# Substitutions in a minibinder against a plant leucine-rich repeat protein

The target was Leucine-rich repeat-containing N-terminal plant-type domain-containing protein from Mesangiospermae, possibly a single domain of it.

Target sequence: MSPSRDWMFQALLAVWLCSSSLLIGAQNDTATQDNITNPAEVTALGAIKQRLIDPFNNLSNWNRGDPCTSKWTGVLCFNTTKDDGYLHVQELQLLRMNLSGSLSPELGRLTYLEILDFMWNSMSGSIPKEIGNITSLKLLLLNGNQLTGPLP

Starting binder: MFKDSVIFEPPDDGSNYIIVRKSFYSLLKKHLKNKGIPDDVLSVTDKEIVMVTDGKRYTYDIETEEITVEDL

The two are predicted to dock like this:
């Protein structure tokens, strides 16, 4: 475990509080044109969660409803649809959630993403090269983890 | 891949990445404030990005793009 994560976690008092809400799923293809999340990004978020170990269940609502409209924890979306008629993930704010596991290559499918923040978790493995395909990305914050290897 | 980006990788065995696309330092500062990140832990000014971890202070100079390290 990186000593930087332990020190910074102790110095920080702010914790993202997200209401856990068990909503009946609204994700289906017949409703894809009515202010729902792009289906490829929904699939990508599922794959991202599959690579994560979440012992405190901070991401427990990542399997019900729609990521954008059901306000999945840590998922921030644009307020309006893009040219494809869907909502898209703008920011993924997963800092200080006691997450471990690895970063999924599917992160690269969030093609409108502007901020990717995994600060101060216990993430391991390498940084997937697919993150480099996110041309919209403005901030990539991975400090305070146990990632290894060079930037791809 | 990370064209026009500042890559803050401390010189240790290095798994602490902060990557900021140039021209978005104010966005980083705003994001850190919104998340309640104390300035003495991770801060951004017009001239530098400073991270304090593992008893060390890492300073990235935005103009020179060099990282310096101080033991605390």
């Amino acid at each position: 475990m990186s000593p930087s994560r332990d020190w910074m976690f102790q110095a920080l008092l702010a914790v993202w509080l997200c209401s856990s809400s068990l909503l009946i799923g609204a994700q289906n293809d017949t409703a894809t044109q009515d202010n729902i999340t792009n289906p490829a990004e929904v699939t990508a978020l599922g794959a991202i969660k599959q690579r994560l170990i979440d012992p405190f269940n901070n991401l427990s609502n990542w399997n019900r409803g729609d990521p954008c409209t059901s306000k999945w924890t840590g998922v921030l979306c644009f307020n309006t649809t893009k040219d494809d008629g869907y909502l898209h993930v703008q920011e993924l704010q997963l800092l200080r959630m006691n997450l471990s596991g690895s970063l999924s290559p599917e992160l690269g499918r969030l093609t409108y993403l502007e901020i990717l923040d995994f600060m101060w978790n216990s993430m391991s493995g390498s940084i997937p090269k697919e993150i480099g395909n996110i041309t919209s990305l403005k901030l990539l914050l991975l400090n305070g983890n146990q990632l290894t290897g060079p930037l791809p | 891949m990370f064209k026009d980006s500042v890559i803050f990788e401390p010189p240790d065995d290095g798994s602490n990445y902060i990557i900021v696309r140039k021209s978005f330092y104010s966005l980083l500062k705003k994001h850190l404030k919104n998340k309640g990140i104390p300035d003495d832990v991770l801060s951004v000014t017009d001239k530098e990005i400073v991270m304090v971890t593992d008893g060390k202070r890492y300073t990235y100079d935005i103009e020179t793009e060099e990282i310096t390290v101080e033991d605390l």

All structures and binding outcomes here are predictions from modelled interfaces, not measurements.

## Y17H, I19S and L32V

Combining Y17H, I19S and L32V gave a large predicted loss against the starting design, which remained the parent sequence. Binder Tyr17, in a loop, and Ile19, in the second strand, had paired their backbones with target Leu140, Leu142 and Asn143 and rested against Leu151. Neither polar replacement kept a steady contact, suggesting that this hydrophobic edge needed nonpolar partners. The binder adopted another pose, with helix residue Val32 against target Leu139.

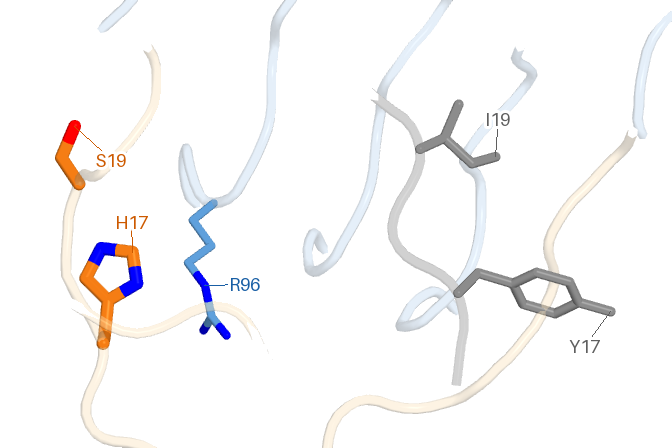
Y17H and I19S near target Arg96, with the old binder laid onto the new pose, old side chains gray, new ones orange and target residues blue. Here and below, any dashes link polar atoms that lie close in one sampled model; some don't hold up in repeat predictions, and the text doesn't count them.

## F24L, H31Y and G36P

With F24L, H31Y and G36P, the modelled interface deteriorated sharply. The mutant could not be placed reliably, so the culprit was uncertain. In the parent sequence, loop residue Phe24 lay against target Lys138, while His31 in the first helix hydrogen-bonded to target Asp117 beside Ile115 and Leu139. Gly36 had no steady contact, though proline could have strained its loop.

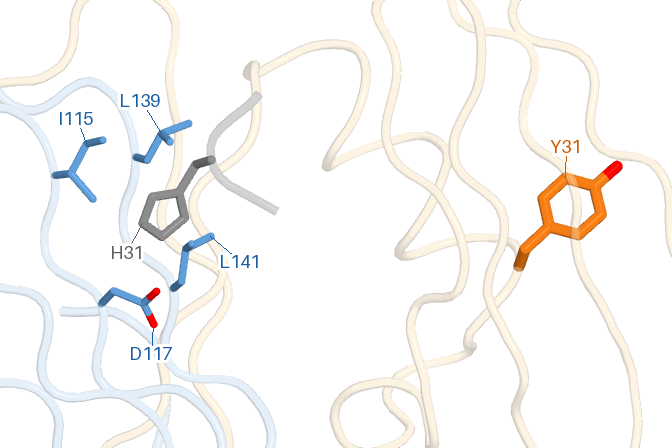
H31Y laid onto the earlier pose, with target Ile115, Asp117, Leu139 and Leu141.

## I19V, R21A and L27F

The mutant carrying I19V, R21A and L27F was far less likely to bind, by the model, and had no dependable pose. Alanine removed the side chain of strand residue Arg21, which had hydrogen-bonded to the backbone of target Thr135. Phenylalanine may also have crowded the site where helix residue Leu27 met target Ile115, Lys138 and Leu139.

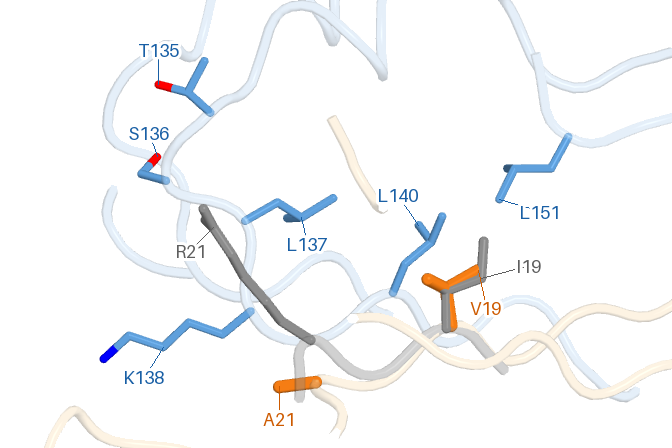
I19V and R21A beside target residues 135–138, Leu140 and Leu151.

## F24M, L32A and V52W

Predicted affinity decreased with F24M, L32A and V52W. Met24 still lay against target Lys138, Ala32 lost leucine's glancing contact with Met119, and strand position 52 stayed off the interface. Binder Ser15 gained contacts, but Asn16 lost its hydrogen bond to target Gly144 and Leu28 left Leu141, perhaps reflecting repacking within the binder.

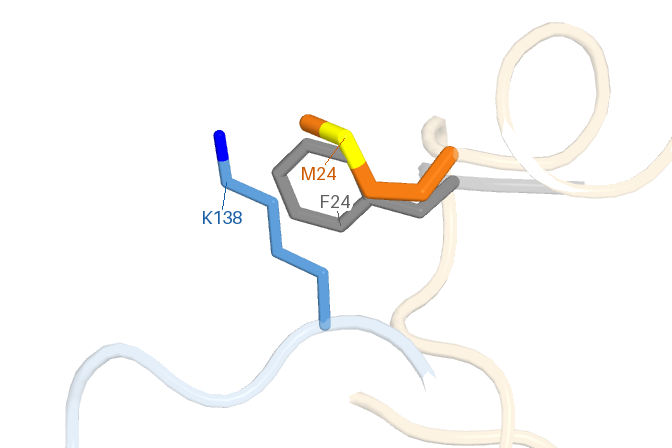
F24M beside target Lys138.

## D54T

D54T brought a predicted gain and became the parent sequence. Neither side chain at this loop position touched the target steadily, so the effect was presumably indirect. Binder Ser15 now met target Thr148 and hydrogen-bonded to the Gly149 backbone, while His31 lost contact with Leu139.

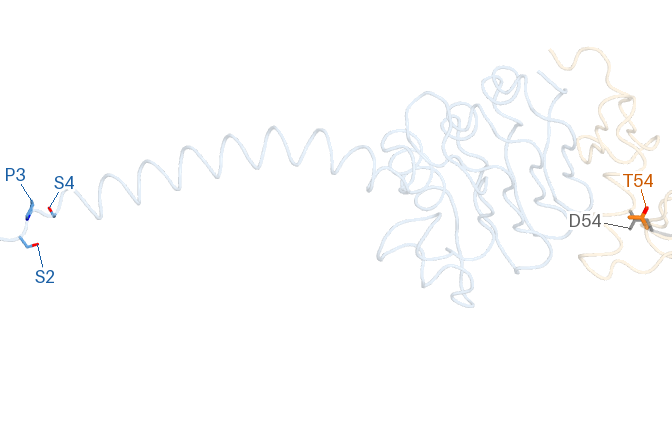
D54T with target Ser2, Pro3 and Ser4.

## I19V

I19V alone left predicted binding essentially unchanged and was not kept. Valine, also branched and well suited to a strand, preserved the backbone bond and packing with target Leu140. It no longer reached Leu151, a contact that was apparently dispensable.

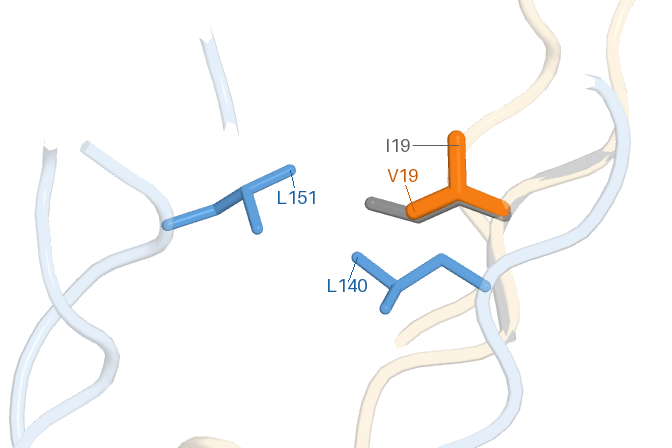
I19V with target Leu140 and Leu151.

## I37A

A large predicted loss followed I37A. Alanine in this loop still touched target Trp120, and binder Pro38 joined it, but a methyl group probably covered the indole less well than isoleucine had. Ser15 also lost its hold on target Thr148 and Gly149.

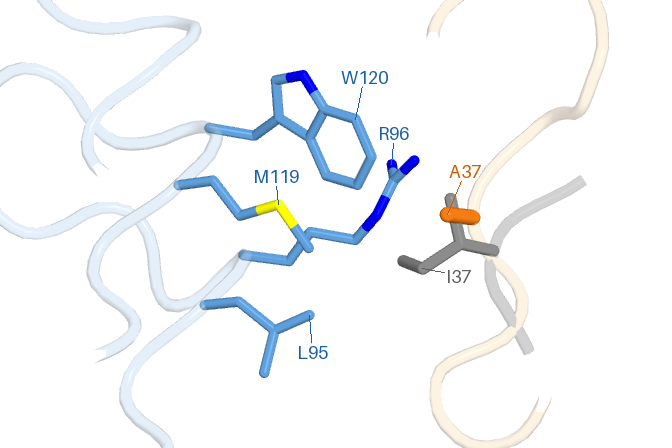
I37A with target Leu95, Arg96, Met119 and Trp120.

## L32Y

L32Y greatly reduced predicted binding. Leucine had only grazed target Met119, whereas tyrosine pressed against both Met119 and Leu141. The added contacts did not explain the loss, although burying a bulky ring and its hydroxyl between helix and target might have been costly.

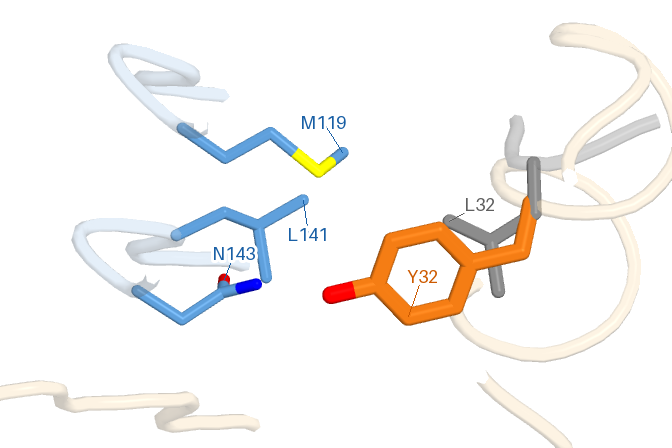
L32Y with target Met119, Leu141 and Asn143.

## F2L, R21G and K35E

The modelled interface deteriorated with F2L, R21G and K35E. Near the binder's N-terminus, Phe2 had covered target Ile131, Leu140 and Leu151, whereas leucine moved to Leu137 and Lys138. Gly21 kept only the backbone pairing with Lys138, and helix residue Glu35 lost lysine's hydrogen bond to target Gln93. Any of these could have contributed.

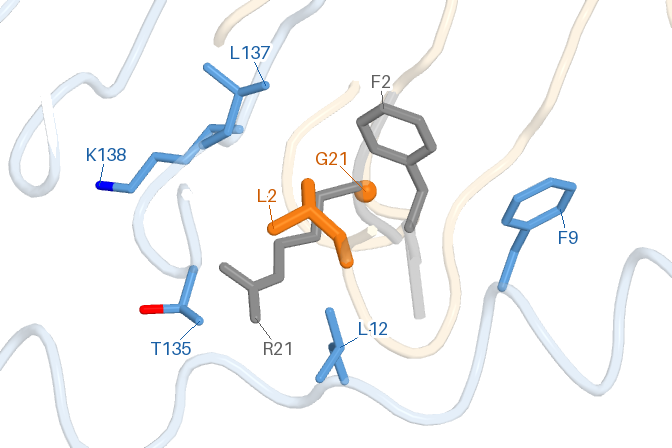
F2L and R21G, with the old binder laid onto the new pose, beside target Phe9, Leu12, Thr135, Leu137 and Lys138.

## V41F

V41F made the binder less likely to bind, by the model. Loop residue Val41 had rested on target Trp120, but phenylalanine made no steady contact, suggesting that the larger ring could not fit there.

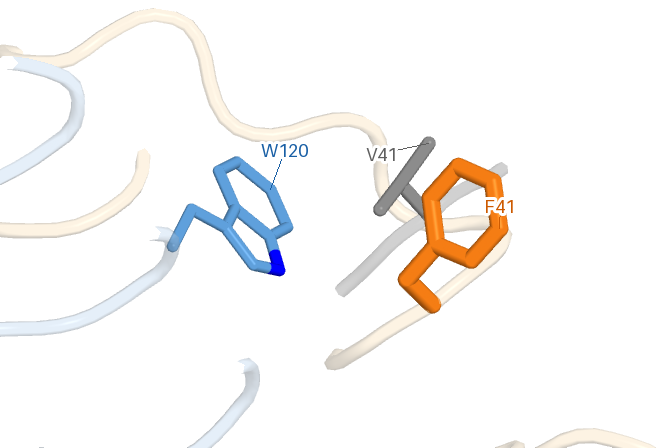
V41F beside target Trp120.

## E9R, Y17L and K35R

Predicted affinity increased with E9R, Y17L and K35R, and this mutant, retaining D54T, became the parent sequence. Loop residue Glu9 had made no steady contact, whereas arginine, a long hydrogen-bond donor, reached the backbone of target Gly149 as binder Ser15 let go. Leu17 kept the backbone pairing and lay against target Leu142 instead of Ile127 and Leu151. Arg35 preserved lysine's contacts with Gln93 and Leu95 and added a backbone bond to Arg96. No single substitution could be credited.

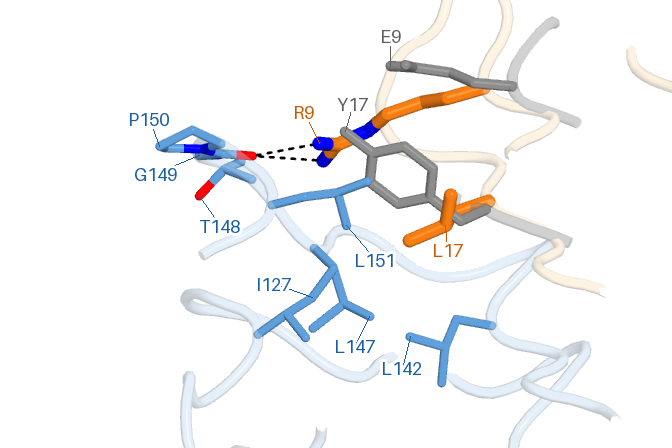
Y17L and E9R with target Ile127, Leu142 and residues 147–151.

## L17V, R21L and H31I

L17V, R21L and H31I together produced no appreciable predicted change, and the parent sequence stood. Val17 and Leu21 both kept their backbone pairing, with valine now touching target Leu151. Leu21 lost arginine's hydrogen bonds to Thr135 and Leu137, and Ile31 gave up the Asp117 bond, retaining only Leu139. Those polar contacts thus seemed replaceable, at least in this combination.

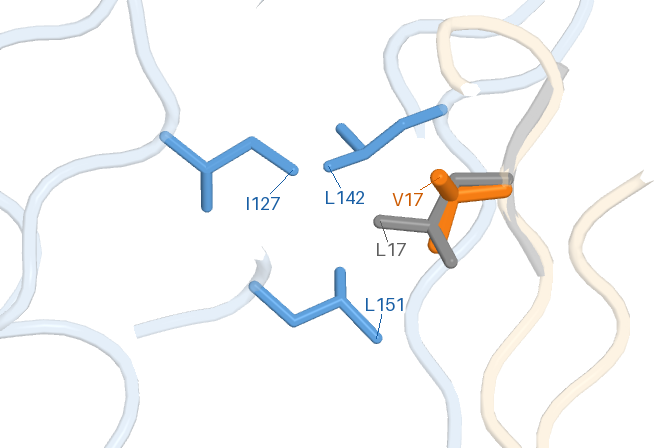
L17V with target Ile127, Leu142 and Leu151.

## F24E

Predicted binding was about the same with F24E, which was not carried forward. Glutamate still lay along target Lys138 and added a salt bridge. The cost of stripping water from both charges may have offset their attraction.

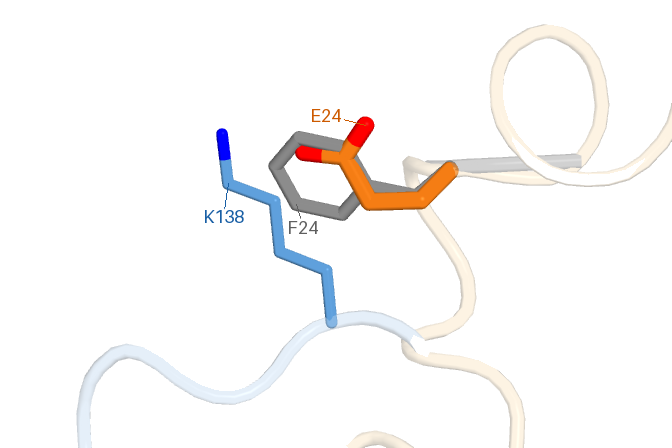
F24E beside target Lys138.

## I19V in the Arg9, Leu17 and Arg35 background

In this background I19V again left the modelled interface about level, and Ile19 stayed. As before, valine held target Leu140 and relinquished Leu151.

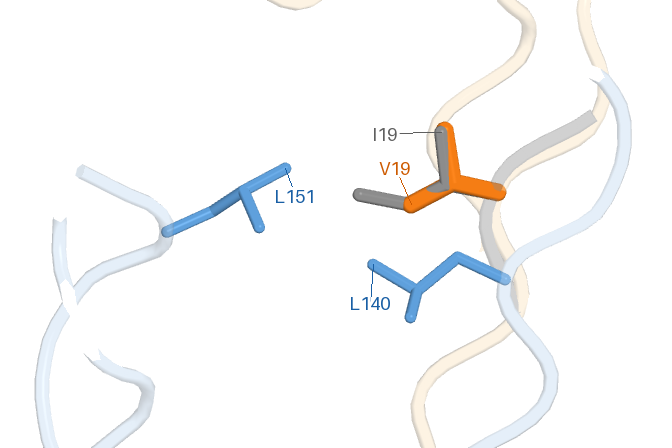
I19V next to target Leu140 and Leu151.

## L17K, I18V and R21V

Predicted affinity fell steeply with L17K, I18V and R21V. Lys17 lost the backbone bonds to target Leu142 and Asn143, merely leaning on the latter. Strand residue Ile18 had packed against Leu141 and Asn143, but valine only brushed them, and Val21 scarcely reached Lys138. The pairing along the target's edge appeared to have loosened at both ends.

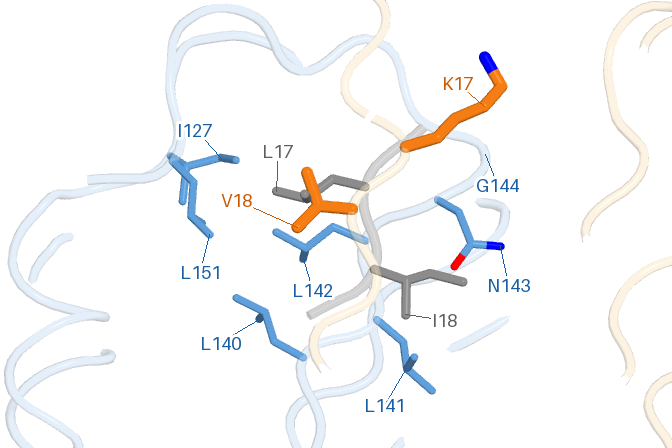
L17K and I18V with target Ile127, residues 140–144 and Leu151.

## R9Y

For R9Y, the predicted loss was large. Tyrosine still hydrogen-bonded to the backbone of target Gly149 and added packing on Leu151, so the contacts offered no explanation. Arginine's charge or flexibility may have mattered.

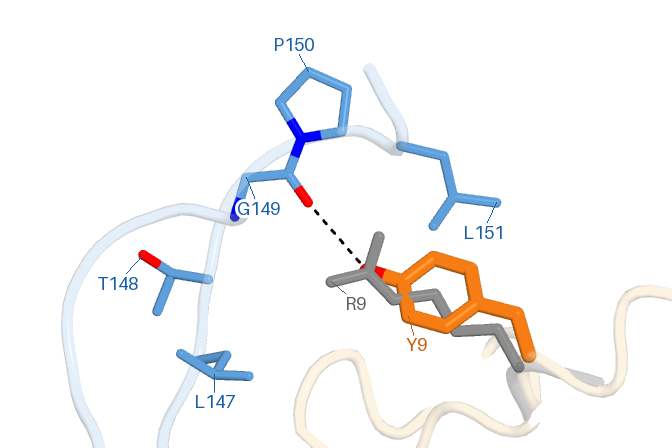
R9Y with target Leu147, Thr148, Gly149, Pro150 and Leu151.

## What the predictions favor

The best design carried E9R, Y17L, K35R and D54T. Its modelled interface was confident, and its predicted binding was much improved over the start.

Final binder: MFKDSVIFRPPDDGSNLIIVRKSFYSLLKKHLKNRGIPDDVLSVTDKEIVMVTTGKRYTYDIETEEITVEDL

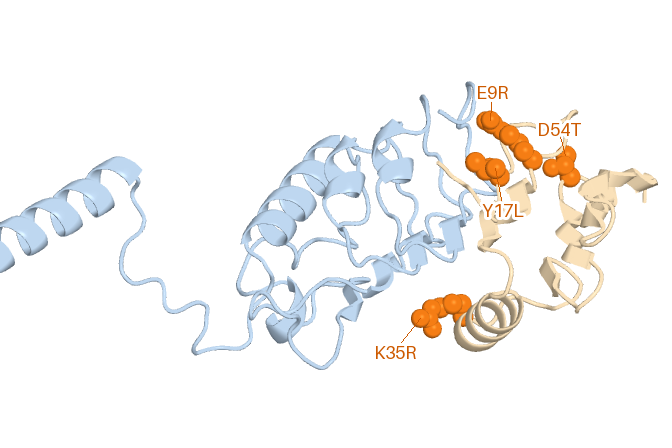
The final complex, with the target pale blue, the binder pale orange and the substituted side chains as orange spheres.

The predictions favor a binder that pairs its backbone with the target's edge from Lys138 to Asn143. Binder positions 17–21 carried this pairing, with nonpolar side chains at 17–20 and either isoleucine or valine at 19. Binder Phe2 and Ile7 covered the patch around target Leu151, while Leu27 and Leu28 sat against Leu139. Target Trp120 was best served by branched aliphatic residues at binder positions 37 and 41.

At the margins, the model preferred arginine to tyrosine at binder position 9 and threonine to aspartate at 54. Lysine and arginine at 35 both hydrogen-bonded to target Gln93, and position 24 accepted phenylalanine or glutamate. The predictions argue against alanine at 37, aromatic rings at 32 or 41, and combinations that put polar side chains at 17 or 19. Extra contacts alone were no guide to a predicted gain.